# Redesigning an antibody Fv against a RelE/ParE family toxin

The target is a type II toxin of the RelE/ParE family, from an unclassified Candidatus Omnitrophota bacterium; the chain shown may be one domain of a longer protein. In bacteria, such toxins are paired with antitoxins that hold them in check. The binder is an antibody Fv, made of a VH and a VL domain. Everything here is computed, structures and outcomes alike: a prediction model's view of the interface, not a laboratory assay, decides how each trial fares.

Target: MSYDIRYPTPRLKKYFDEFLQKSILHKNQRKKIVDEVDALRSTPRPFHKKGFTEIKPPMPASYHLAEYRLRIGDYRVLYNVDDKQKIVWILDIRIRAEKTYK

Starting design: VH: EVQLVESGGGLVKPGGSLRLSCAASGFTLSSSLMNWVRQAPGKGLEWVGRINSARYGFPTDYAAPVKGRFTISRDDSKNTLYLQMNSLKSEDTAVYYCTTVGMSDDETTLLSYWGQGTLVTVSS VL: QSVLTQPPSVSGAPGQRVTISCTGSSSILGRPFFGYWYQQLPGTAPKLIIYGSNNRASGVPDRFSASKSGPSASLAITGLQAEDEADYYCQSYFSFNGVSTVFGTGTKVTVL

Folding the sequences together gives this model.
């Protein structure tokens, strides 16, 4: 059974979709991020992946504390996993982890 | 040391307006999700609303009882959060808190910040 | 309407264990946005004590812990002390279609 990809609010999803289209200029890079996020449906904790980190202690993200980070090139996806309901919650997609999310 | 300080509370008649301020010192508001939470005398905590950072376009969300009457804004250049309250009702009588969370500089510790609160009394 | 229900009060003698339940729908309790607990001492602002299911905030003693079981979450205080007498709230940052934060109804802990 695969996990569902969800966003905390429709407005946040809209901002992420616009971020991917407008702020990430290279089509292949956008596709890689989309594909890696989609892969979380089957593997929500890709612990063998070099860019995967379990964040301890959890850190502030858009609306909640993020427990997981997936690095994709210069970008980072912050997310949480609800195993009971089989949901991956995408909390943020950001560039240069140090700039504004501390 | 980090502080959040609310101000602007007071006595107001039903139908009136007040503007609350929350001044931050010891940390920078600009990256933070900021919340307003209220507590009526002798009652529990009630979330009022929030405003997220410029990164996400300053999105706001409001609890149903205040939606359309309250407006949250922020001025990151003044490190200050605002709550504009219009069409006030007796059930809006409460202590109003601003609050947020952050991380220590080394990202090892969650830090939770609450102001002292400011009392709003809505009475004829 | 999402509600997190807590008992209005619990009590214990010094040194005892008390637990505070927080009950909502299983969709709320199973979410990663759930698991925040606040302590409010009389006349003061709330203080975060537990976050992200069972992480203690800075300076919170080991005698505070939290857990989840089915449709309920609970805060446990062991070795109850007089200074633990306060109000306690659970919280969920619950974001369905614009619905946001929900606090529990609150529990007064009395030390006998």
């Amino acid at each position: 059974m695969s996990y569902d990809i969800r966003y905390p609010t429709p407005r946040l999803k809209k901002y992420f979709d616009e971020f991917l289209q407008k702020s990430i200029l290279h089509k292949n890079q956008r596709k890689k991020i989309v594909d890696e996020v989609d892969a979380l449906r089957s593997t929500p904790r890709p612990f063998h992946k070099k860019g995967f980190t379990e964040i301890k202690p959890p850190m502030p993200a858009s609306y909640h504390l993020a427990e997981y980070r997936l690095r994709i090139g210069d970008y980072r996806v912050l997310y949480n996993v609800d195993d009971k309901q089989k949901i991956v919650w995408i909390l943020d997609i950001r560039i240069r982890a140090e700039k504004t999310y501390k | 040391e980090v502080q959040l300080v609310e101000s602007g509370g007071g006595l107001v008649k039903p139908g009136g307006s007040l503007r609350l301020s929350c001044a931050a010192s010891g940390f920078t508001l600009s990256s933070s999700l900021m919340n307003w939470v209220r507590q009526a005398p002798g009652k529990g905590l009630e979330w009022v609303g929030r405003i997220n950072s410029a990164r996400y376009g300053f999105p706001t969300d409001y609890a149903a009882p205040v939606k359309g009457r309250f407006t949250i804004s922020r001025d990151d250049s003044k490190n200050t959060l605002y709550l504009q309250m219009n069409s006030l009702k007796s059930e809006d009588t409460a202590v109003y808190y601003c609050t947020t969370v952050g991380m220590s500089d080394d990202e090892t510790t969650l830090l939770s910040y609450w102001g002292q609160g400011t009392l709003v009394t809505v009475s004829s | 309407q999402s509600v997190l229900t807590q008992p209005p009060s619990v009590s214990g003698a010094p040194g005892q264990r008390v637990t505070i339940s927080c009950t909502g729908s299983s969709s709320i309790l199973g979410r990663p946005f759930f698991g925040y607990w606040y302590q409010q001492l009389p006349g003061t602002a709330p203080k975060l004590i537990i976050y992200g299911s069972n992480n203690r905030a800075s300076g919170v003693p080991d005698r505070f812990s939290a857990s989840k079981s089915g449709p309920s979450a609970s805060l446990a205080i062991t070795g109850l002390q007089a200074e633990d007498e306060a109000d306690y709230y659970c919280q969920s940052y619950f974001s369905f279609n614009g619905v946001s934060t929900v606090f529990g109804t609150g529990t007064k802990v009395t030390v006998l």

Residues are numbered sequentially along each chain, not by an antibody scheme.

The site on the target mixes surfaces. P57, P58, M59, P60 and L65 offer greasy contacts, Y63 and H64 offer rings, and charges are scattered among them: R11 and R94 are positive, E67, D82 and D92 negative. In the starting model, VH covers Y63, P60 and D92, while VL covers H64, L65 and P57.

Each trial below changes the best design so far. Try to guess the result before reading on.

## Trial 1: VL R31S and P32S

Two neighbours in CDR-L1 both become serine. Does the interface notice?

Hardly: the prediction stays level, and the starting design is kept. Before the change, P32 rests against target D82, while R31 only comes near D82, Q85 and W89. Afterwards S31 hydrogen-bonds to D82 and S32 has no steady contact. Perhaps the new polar contact with an acidic residue offsets the packing that is lost.

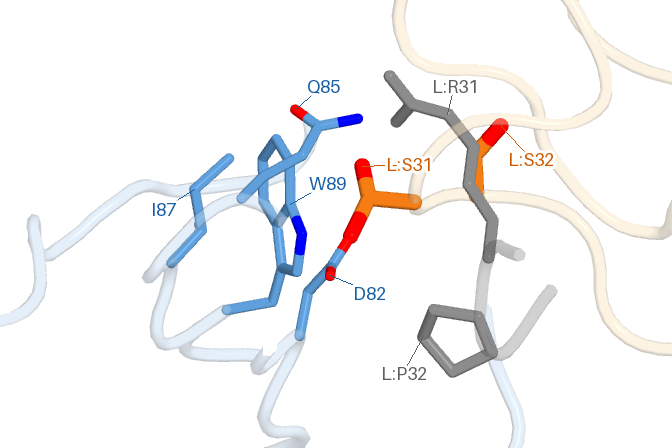
Close-up of VL P32S and R31S near target D82, Q85, I87 and W89, with the old binder laid onto the new pose; old side chains are gray, new ones orange and target residues blue. The close-ups each come from a single predicted structure, whose polar contacts are dashed; a bond that most other predictions lack is treated as absent in the text.

## Trial 2: VH P59V and VL F34Y

What if CDR-H2 trades a proline for valine while CDR-L1 gains a hydroxyl on a ring?

The modelled interface deteriorates, so neither mutation is kept. P59 had only light contact with target R11 and Y63, and F34 with H64. The model finds no dependable placement for the variant, so its new contacts cannot be read. The old ones do not explain the loss, nor show which mutation matters more.

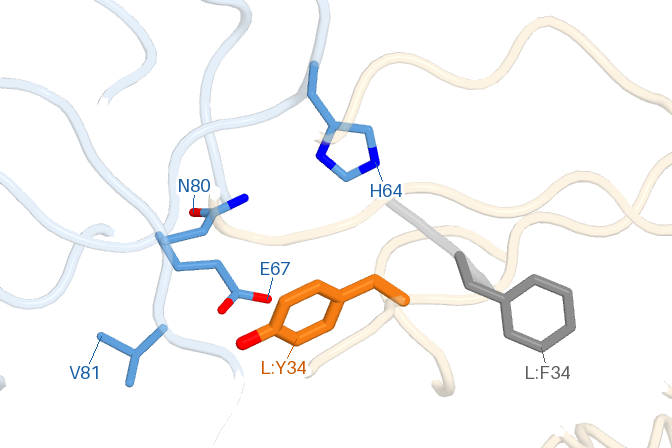
Close-up of VL F34Y near target H64, E67, N80 and V81, with the variant laid onto the earlier design's pose.

## Trial 3: VH S31R and L110F, VL R31Q and Y51L

Here four mutations span CDR-H1, CDR-H3, CDR-L1 and the VL framework. Do they add up to anything?

By the model, the variant is about as likely to bind as before, and the starting design stays. L110 packed on target P60 and L65; F110 packs on P57 instead. L51 keeps tyrosine's contact with L65 but gives up P57. VH R31 stays loosely near K102, VL Q31 stays near D82 and Q85, and the unchanged VL P32 loses D82. A likely reason for the balance is that both packing positions remain greasy.

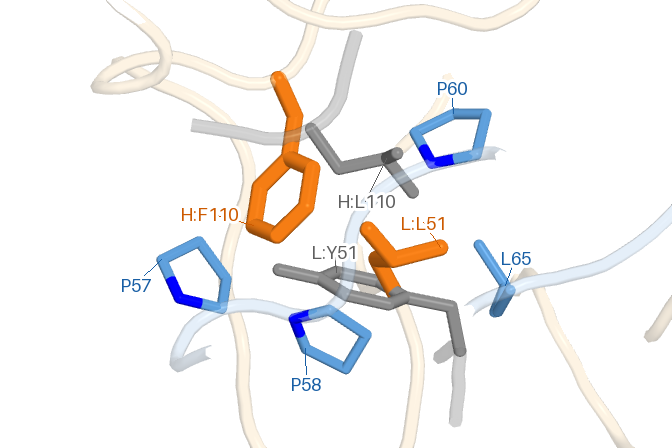
Close-up of VH L110F and VL Y51L near target P57, P58, P60 and L65.

## Trial 4: VH N52T, VL S27Y, Y51H and Y93M

CDR-H2 swaps one small polar residue for another, while VL changes in CDR-L1, the framework and CDR-L3. Can the complex absorb all four?

It is predicted to be strongly destabilized, and the set is dropped. N52's side chain had hydrogen-bonded to the backbone of target S62, Y51 packed on P57 and L65, Y93 packed on H64, and S27 sat near Q85. No reliable pose replaces these contacts. Histidine is more polar than tyrosine and may suit P57 and L65 less well, but the blame cannot be divided.

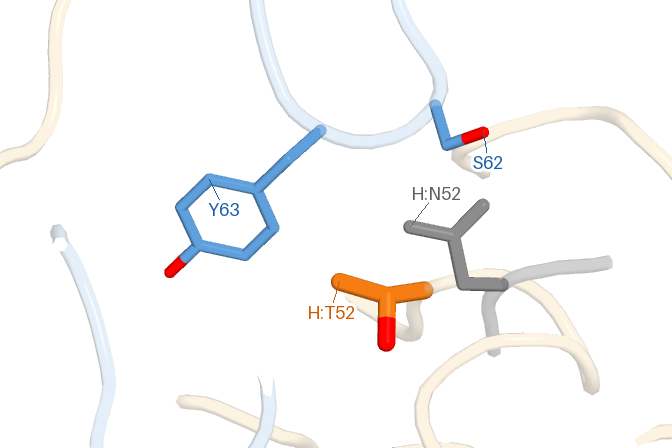
Close-up of VH N52T near target S62 and Y63.

## Trial 5: VH G57L and G102E, VL G52N

Three glycines, in CDR-H2, CDR-H3 and CDR-L2, each receive a side chain. Is there room?

The prediction falls far behind, and the glycines stay. G57 had no steady contact with the target, G102 only brushed P60, and G52 only brushed E67. The variant has no trustworthy pose. So little contact was at stake that the loss may lie in the added bulk, though the contacts cannot confirm it.

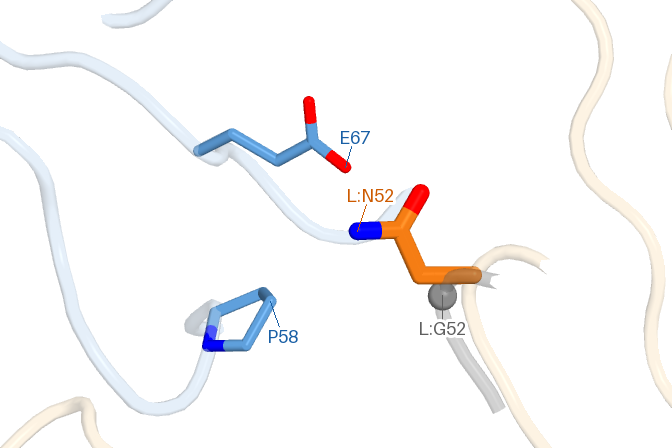
Close-up of VL G52N near target P58 and E67, with the variant laid onto the earlier design's pose.

## Trial 6: VL R31S, N55Y and V99P

R31S returns, now without P32S, alongside a tyrosine in CDR-L2 and a proline in CDR-L3. What does this trio do?

It comes out ahead in the prediction, and all three mutations are carried forward. N55 had only grazed target P58; Y55 packs on both P57 and P58. S31 stays near D82, and position 99 touches nothing steadily before or after. Elsewhere, VL F96 gains Q85 and VH V101 loses P60. An aromatic ring beside prolines is a plausible source of the gain, though no variant isolates it.

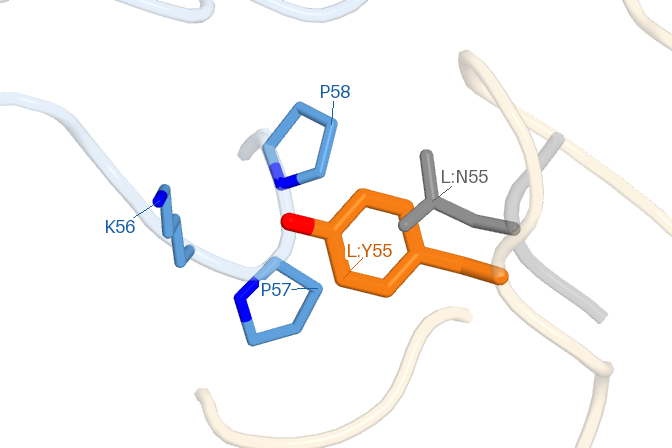
Close-up of VL N55Y near target K56, P57 and P58.

## Trial 7: VH R55L, Y56E and P59F, VL S31N

CDR-H2 now changes at three positions, and VL S31 becomes asparagine. How much does that loop matter?

The modelled interaction becomes much weaker, and the best design so far stands. In it, R55 forms a salt bridge with target D92, its side chain also bonds to the backbone of I93, and its own backbone bonds to Y15. Y56 packs on L12, Y15 and S62 and hydrogen-bonds to D92. P59 packs on R11, and S31 is near D82. The variant's pose is unreliable. Charge is the likeliest problem: the set removes a positive residue near D92 and adds a negative one.

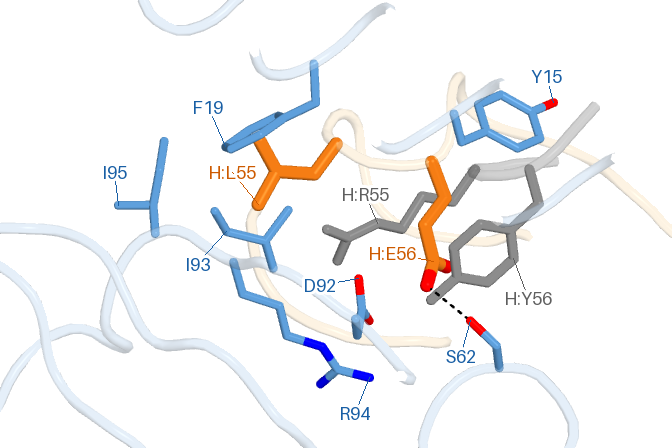
Close-up of VH Y56E and R55L near target Y15, F19, S62, D92, I93, R94 and I95.

## Trial 8: VH L33E and Y56S, VL S27G and Y51M

Can CDR-H1 take a charge while Y56 shrinks to serine and two VL positions change?

By the model, this variant is far less likely to bind, and nothing is kept. L33 had packed on target Y63, Y56 on L12, Y15 and S62 with a hydrogen bond to D92, and Y51 on P57 and L65, while S27 bonded to Q85 through its backbone. None of this can be traced in a dependable new pose. One probable cost is placing a charge where leucine met an aromatic ring.

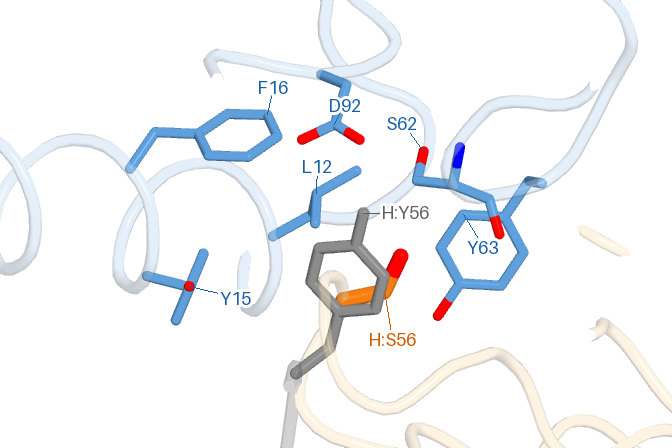
Close-up of VH Y56S near target L12, Y15, F16, S62, Y63 and D92, with the variant laid onto the earlier design's pose.

## Trial 9: VL S26A and S31T

Two small CDR-L1 residues are exchanged for other small ones. Is the difference visible?

Not really: the modelled interface is essentially unchanged, and the serines remain. S26 packed on target K84, whereas A26 only comes near Q85. T31 keeps S31's light contact with D82 and adds a similar one with Q85. The unchanged VL Y93 loses Y63. Such modest changes in size probably alter little here.

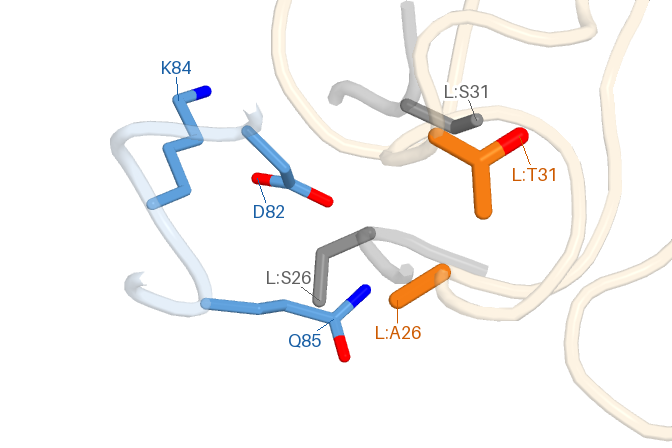
Close-up of VL S26A and S31T near target D82, K84 and Q85.

## Trial 10: VH Y56R and L110I, VL P32K and F33L

Y56 becomes arginine, with further mutations in CDR-H3 and CDR-L1. Could a positive charge serve near D92?

The complex is predicted to be much less stable, and the set is rejected. Y56 had its packing on target L12, Y15 and S62 and its bond to D92; F33 packed on H64, W89 and L91; P32 on N80, V81 and D82; L110 on L65. No firm pose shows what R56 does instead. Losing two aromatic rings, at 56 and 33, may outweigh any new charge pairing.

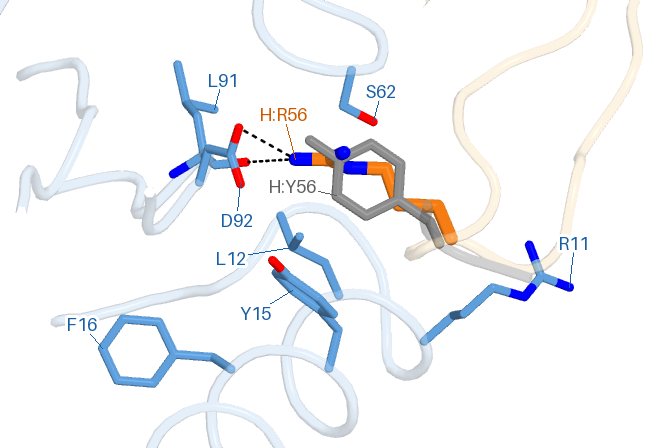
Close-up of VH Y56R near target R11, L12, Y15, F16, S62, L91 and D92.

## Trial 11: VH L110E, VL Y51F, Y55K and F96R

Three of these mutations bring in charge; the fourth removes a hydroxyl. Will the site accept them?

The prediction drops a long way, and the best design so far is unchanged. L110 had packed on target L65, Y51 on P57 and L65, Y55 on P57 and P58, and F96 on Q85 and I87. The variant cannot be placed with confidence. Charged side chains probably fit poorly against these mostly nonpolar neighbours, but which one hurts most is unknown.

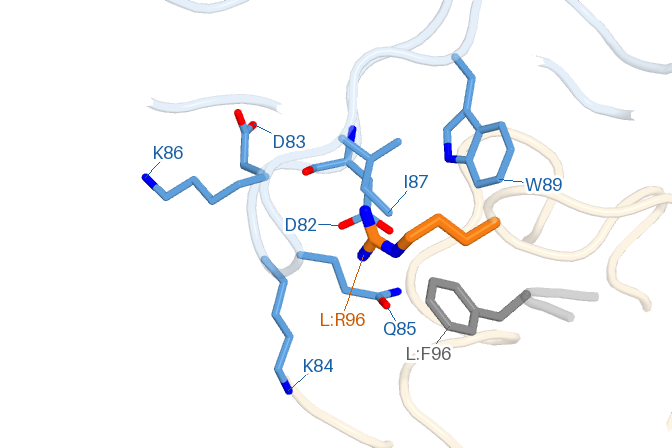
Close-up of VL F96R near target D82, D83, K84, Q85, K86, I87 and W89, with the variant laid onto the earlier design's pose.

## Trial 12: VH R50Y and VL Y36L

CDR-H2 gains a ring as CDR-L1 loses one. Is that an even trade?

No, the variant comes out behind, and both mutations are dropped. Y50 still packs on target Y63, as R50 did. L36, however, has no steady contact, where Y36 hydrogen-bonded to H64 and packed on H64 and L65. VL F94 gains H64, but VH R55 loses its backbone bond to Y15, and VL F33 loses W89 and L91. Leucine has neither hydroxyl nor ring, which may explain the missing contacts at 36.

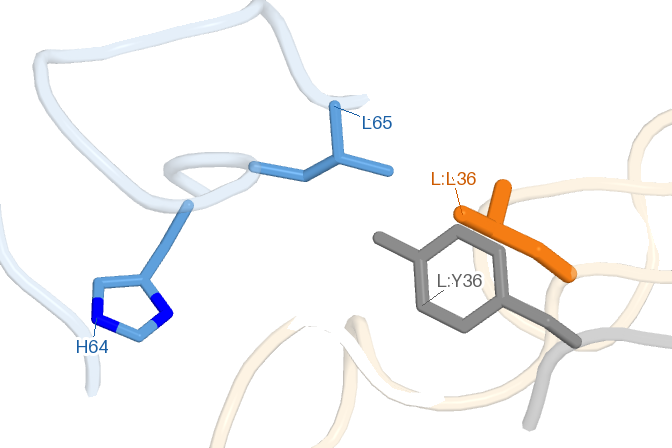
Close-up of VL Y36L near target H64 and L65.

## Trial 13: VH L33I and VL Y93M

What if two packing residues are replaced by other greasy ones?

The model sees no real difference, and the earlier residues stay. I33 packs on target Y63 just as L33 did. M93 holds on to H64 but loses Y63. Similar greasiness probably accounts for the tolerance.

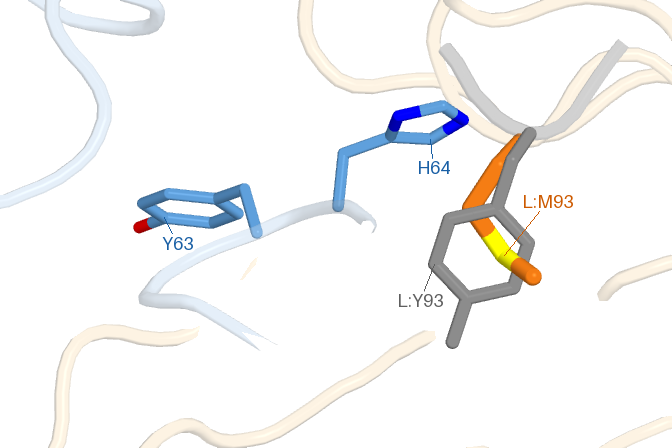
Close-up of VL Y93M near target Y63 and H64.

## Trial 14: VH R55L and Y56V, VL Y51N and F96W

R55 and Y56 change together again, this time with Y51 and F96. Does a greasy pair in CDR-H2 work?

The modelled interface deteriorates badly, and the set is discarded. It puts at risk R55's salt bridge with target D92, Y56's hydrogen bond to the same residue, Y51's packing on P57 and L65, and F96's on Q85 and I87. The new pose is not dependable. Leucine and valine cannot offer D92 a charge or a hydrogen bond, a likely part of the loss.

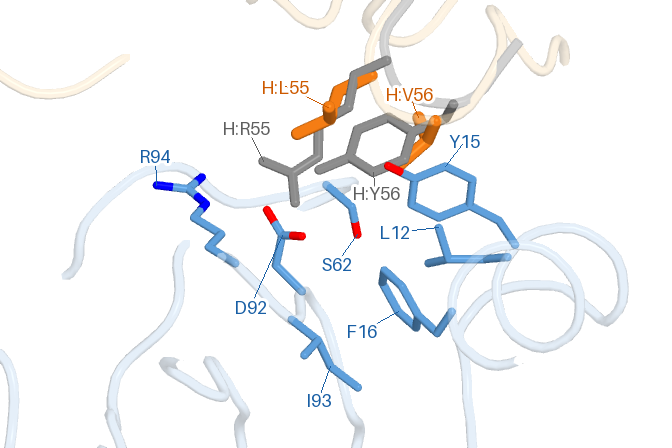
Close-up of VH R55L and Y56V near target L12, Y15, F16, S62, D92, I93 and R94, with the variant laid onto the earlier design's pose.

## Trial 15: VL F94D and N97G

CDR-L3 gives up a ring for an acid and an asparagine for glycine. What follows?

The modelled interaction gets stronger, and both mutations are carried forward. The contacts do not explain why. F94 had packed on target P8 and W89, while D94 has no steady contact; position 97 has none before or after. VH G57 gains a backbone hydrogen bond to R11, but VL F33 loses L91 and VL Y36 loses H64.

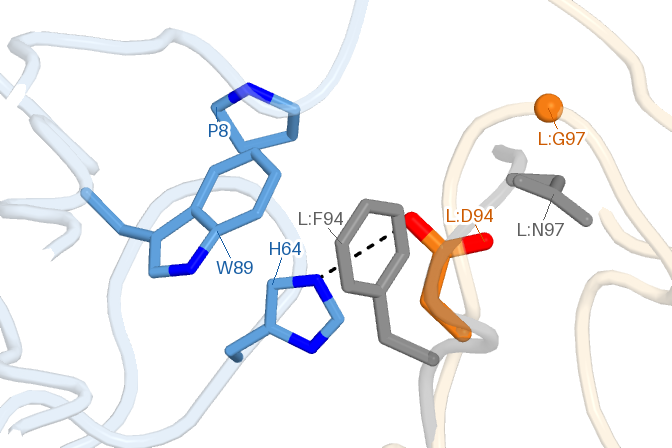
Close-up of VL F94D and N97G near target P8, H64 and W89.

## Trial 16: VL F34L, S53K, Y93N and G98D

Four VL mutations arrive at once, across all three light-chain loops. Do they cooperate?

The complex is predicted to be more stable, and all four are kept. L34 now packs on target L65 and E67, K53 forms a salt bridge with E67, and N93's side chain bonds to the backbone of Y63 in place of tyrosine's packing on H64. D98 touches nothing steadily. The pose also shifts: VH D61 gains a salt bridge with R11, while R50 comes near that like charge. VH Y56 loses L12, G57 loses R11 and L110 loses L65. Lysine's charge opposite E67 is a sensible contributor, but it is not tested alone.

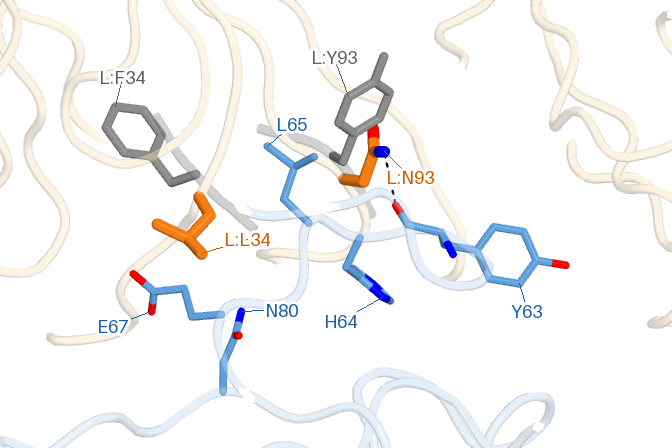
Close-up of VL F34L and Y93N near target Y63, H64, L65, E67 and N80, with the old binder laid onto the new pose.

## The overall best design

The design from trial 16 is the overall best, and it is predicted to be far better than the start. Every mutation it carries is in VL: R31S, F34L, S53K, N55Y, Y93N, F94D, N97G, G98D and V99P.

Final design: VH: EVQLVESGGGLVKPGGSLRLSCAASGFTLSSSLMNWVRQAPGKGLEWVGRINSARYGFPTDYAAPVKGRFTISRDDSKNTLYLQMNSLKSEDTAVYYCTTVGMSDDETTLLSYWGQGTLVTVSS VL: QSVLTQPPSVSGAPGQRVTISCTGSSSILGSPFLGYWYQQLPGTAPKLIIYGKNYRASGVPDRFSASKSGPSASLAITGLQAEDEADYYCQSNDSFGDPSTVFGTGTKVTVL

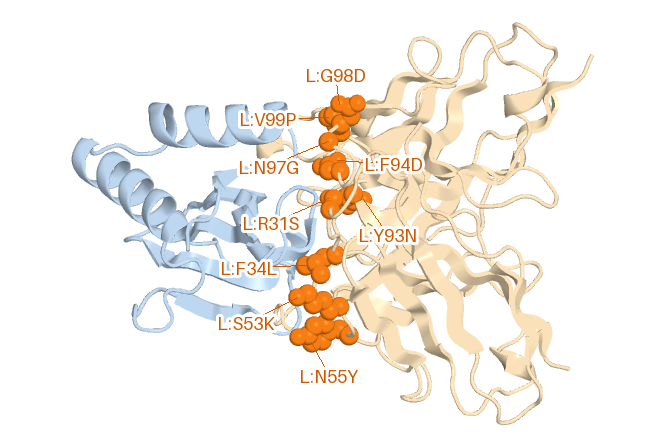
The whole final complex, with the target in pale blue, the binder in pale orange and the side chains that differ from the start as orange spheres.

## What this target wants from a binder

The predictions favor a tyrosine at VH 56, which in the final model packs on target Y15, S62 and D92 and hydrogen-bonds to D92. Glutamate, serine, arginine and valine there all belong to sets that do far worse, though never alone. VH R55 is best left in place, with more doubt: leucine fails only alongside changes at 56, and the final model no longer shows a steady salt bridge to D92.

Against Y63, VH 33 needs a greasy side chain; isoleucine serves as well as leucine, while glutamate appears in a failing set. Near P60, VH 110 also favors greasy residues. Phenylalanine is tolerated, but isoleucine falls in a failing set, so greasiness alone may not suffice.

The prolines P57 and P58 favor tyrosine at VL 55 and a packing residue at VL 51, where leucine is tolerated in one set. At VL 36, tyrosine looks safer than leucine. VL 93 is more flexible: methionine holds level in one set, and asparagine joins an improving one.

Charge is favored where it meets its opposite, as with VL K53 and target E67, or VH D61 and target R11. The predictions advise against charges at packing positions, and against filling VH G57, VH G102 and VL G52 together. Because most mutations were tried in groups, these are leanings to test one at a time.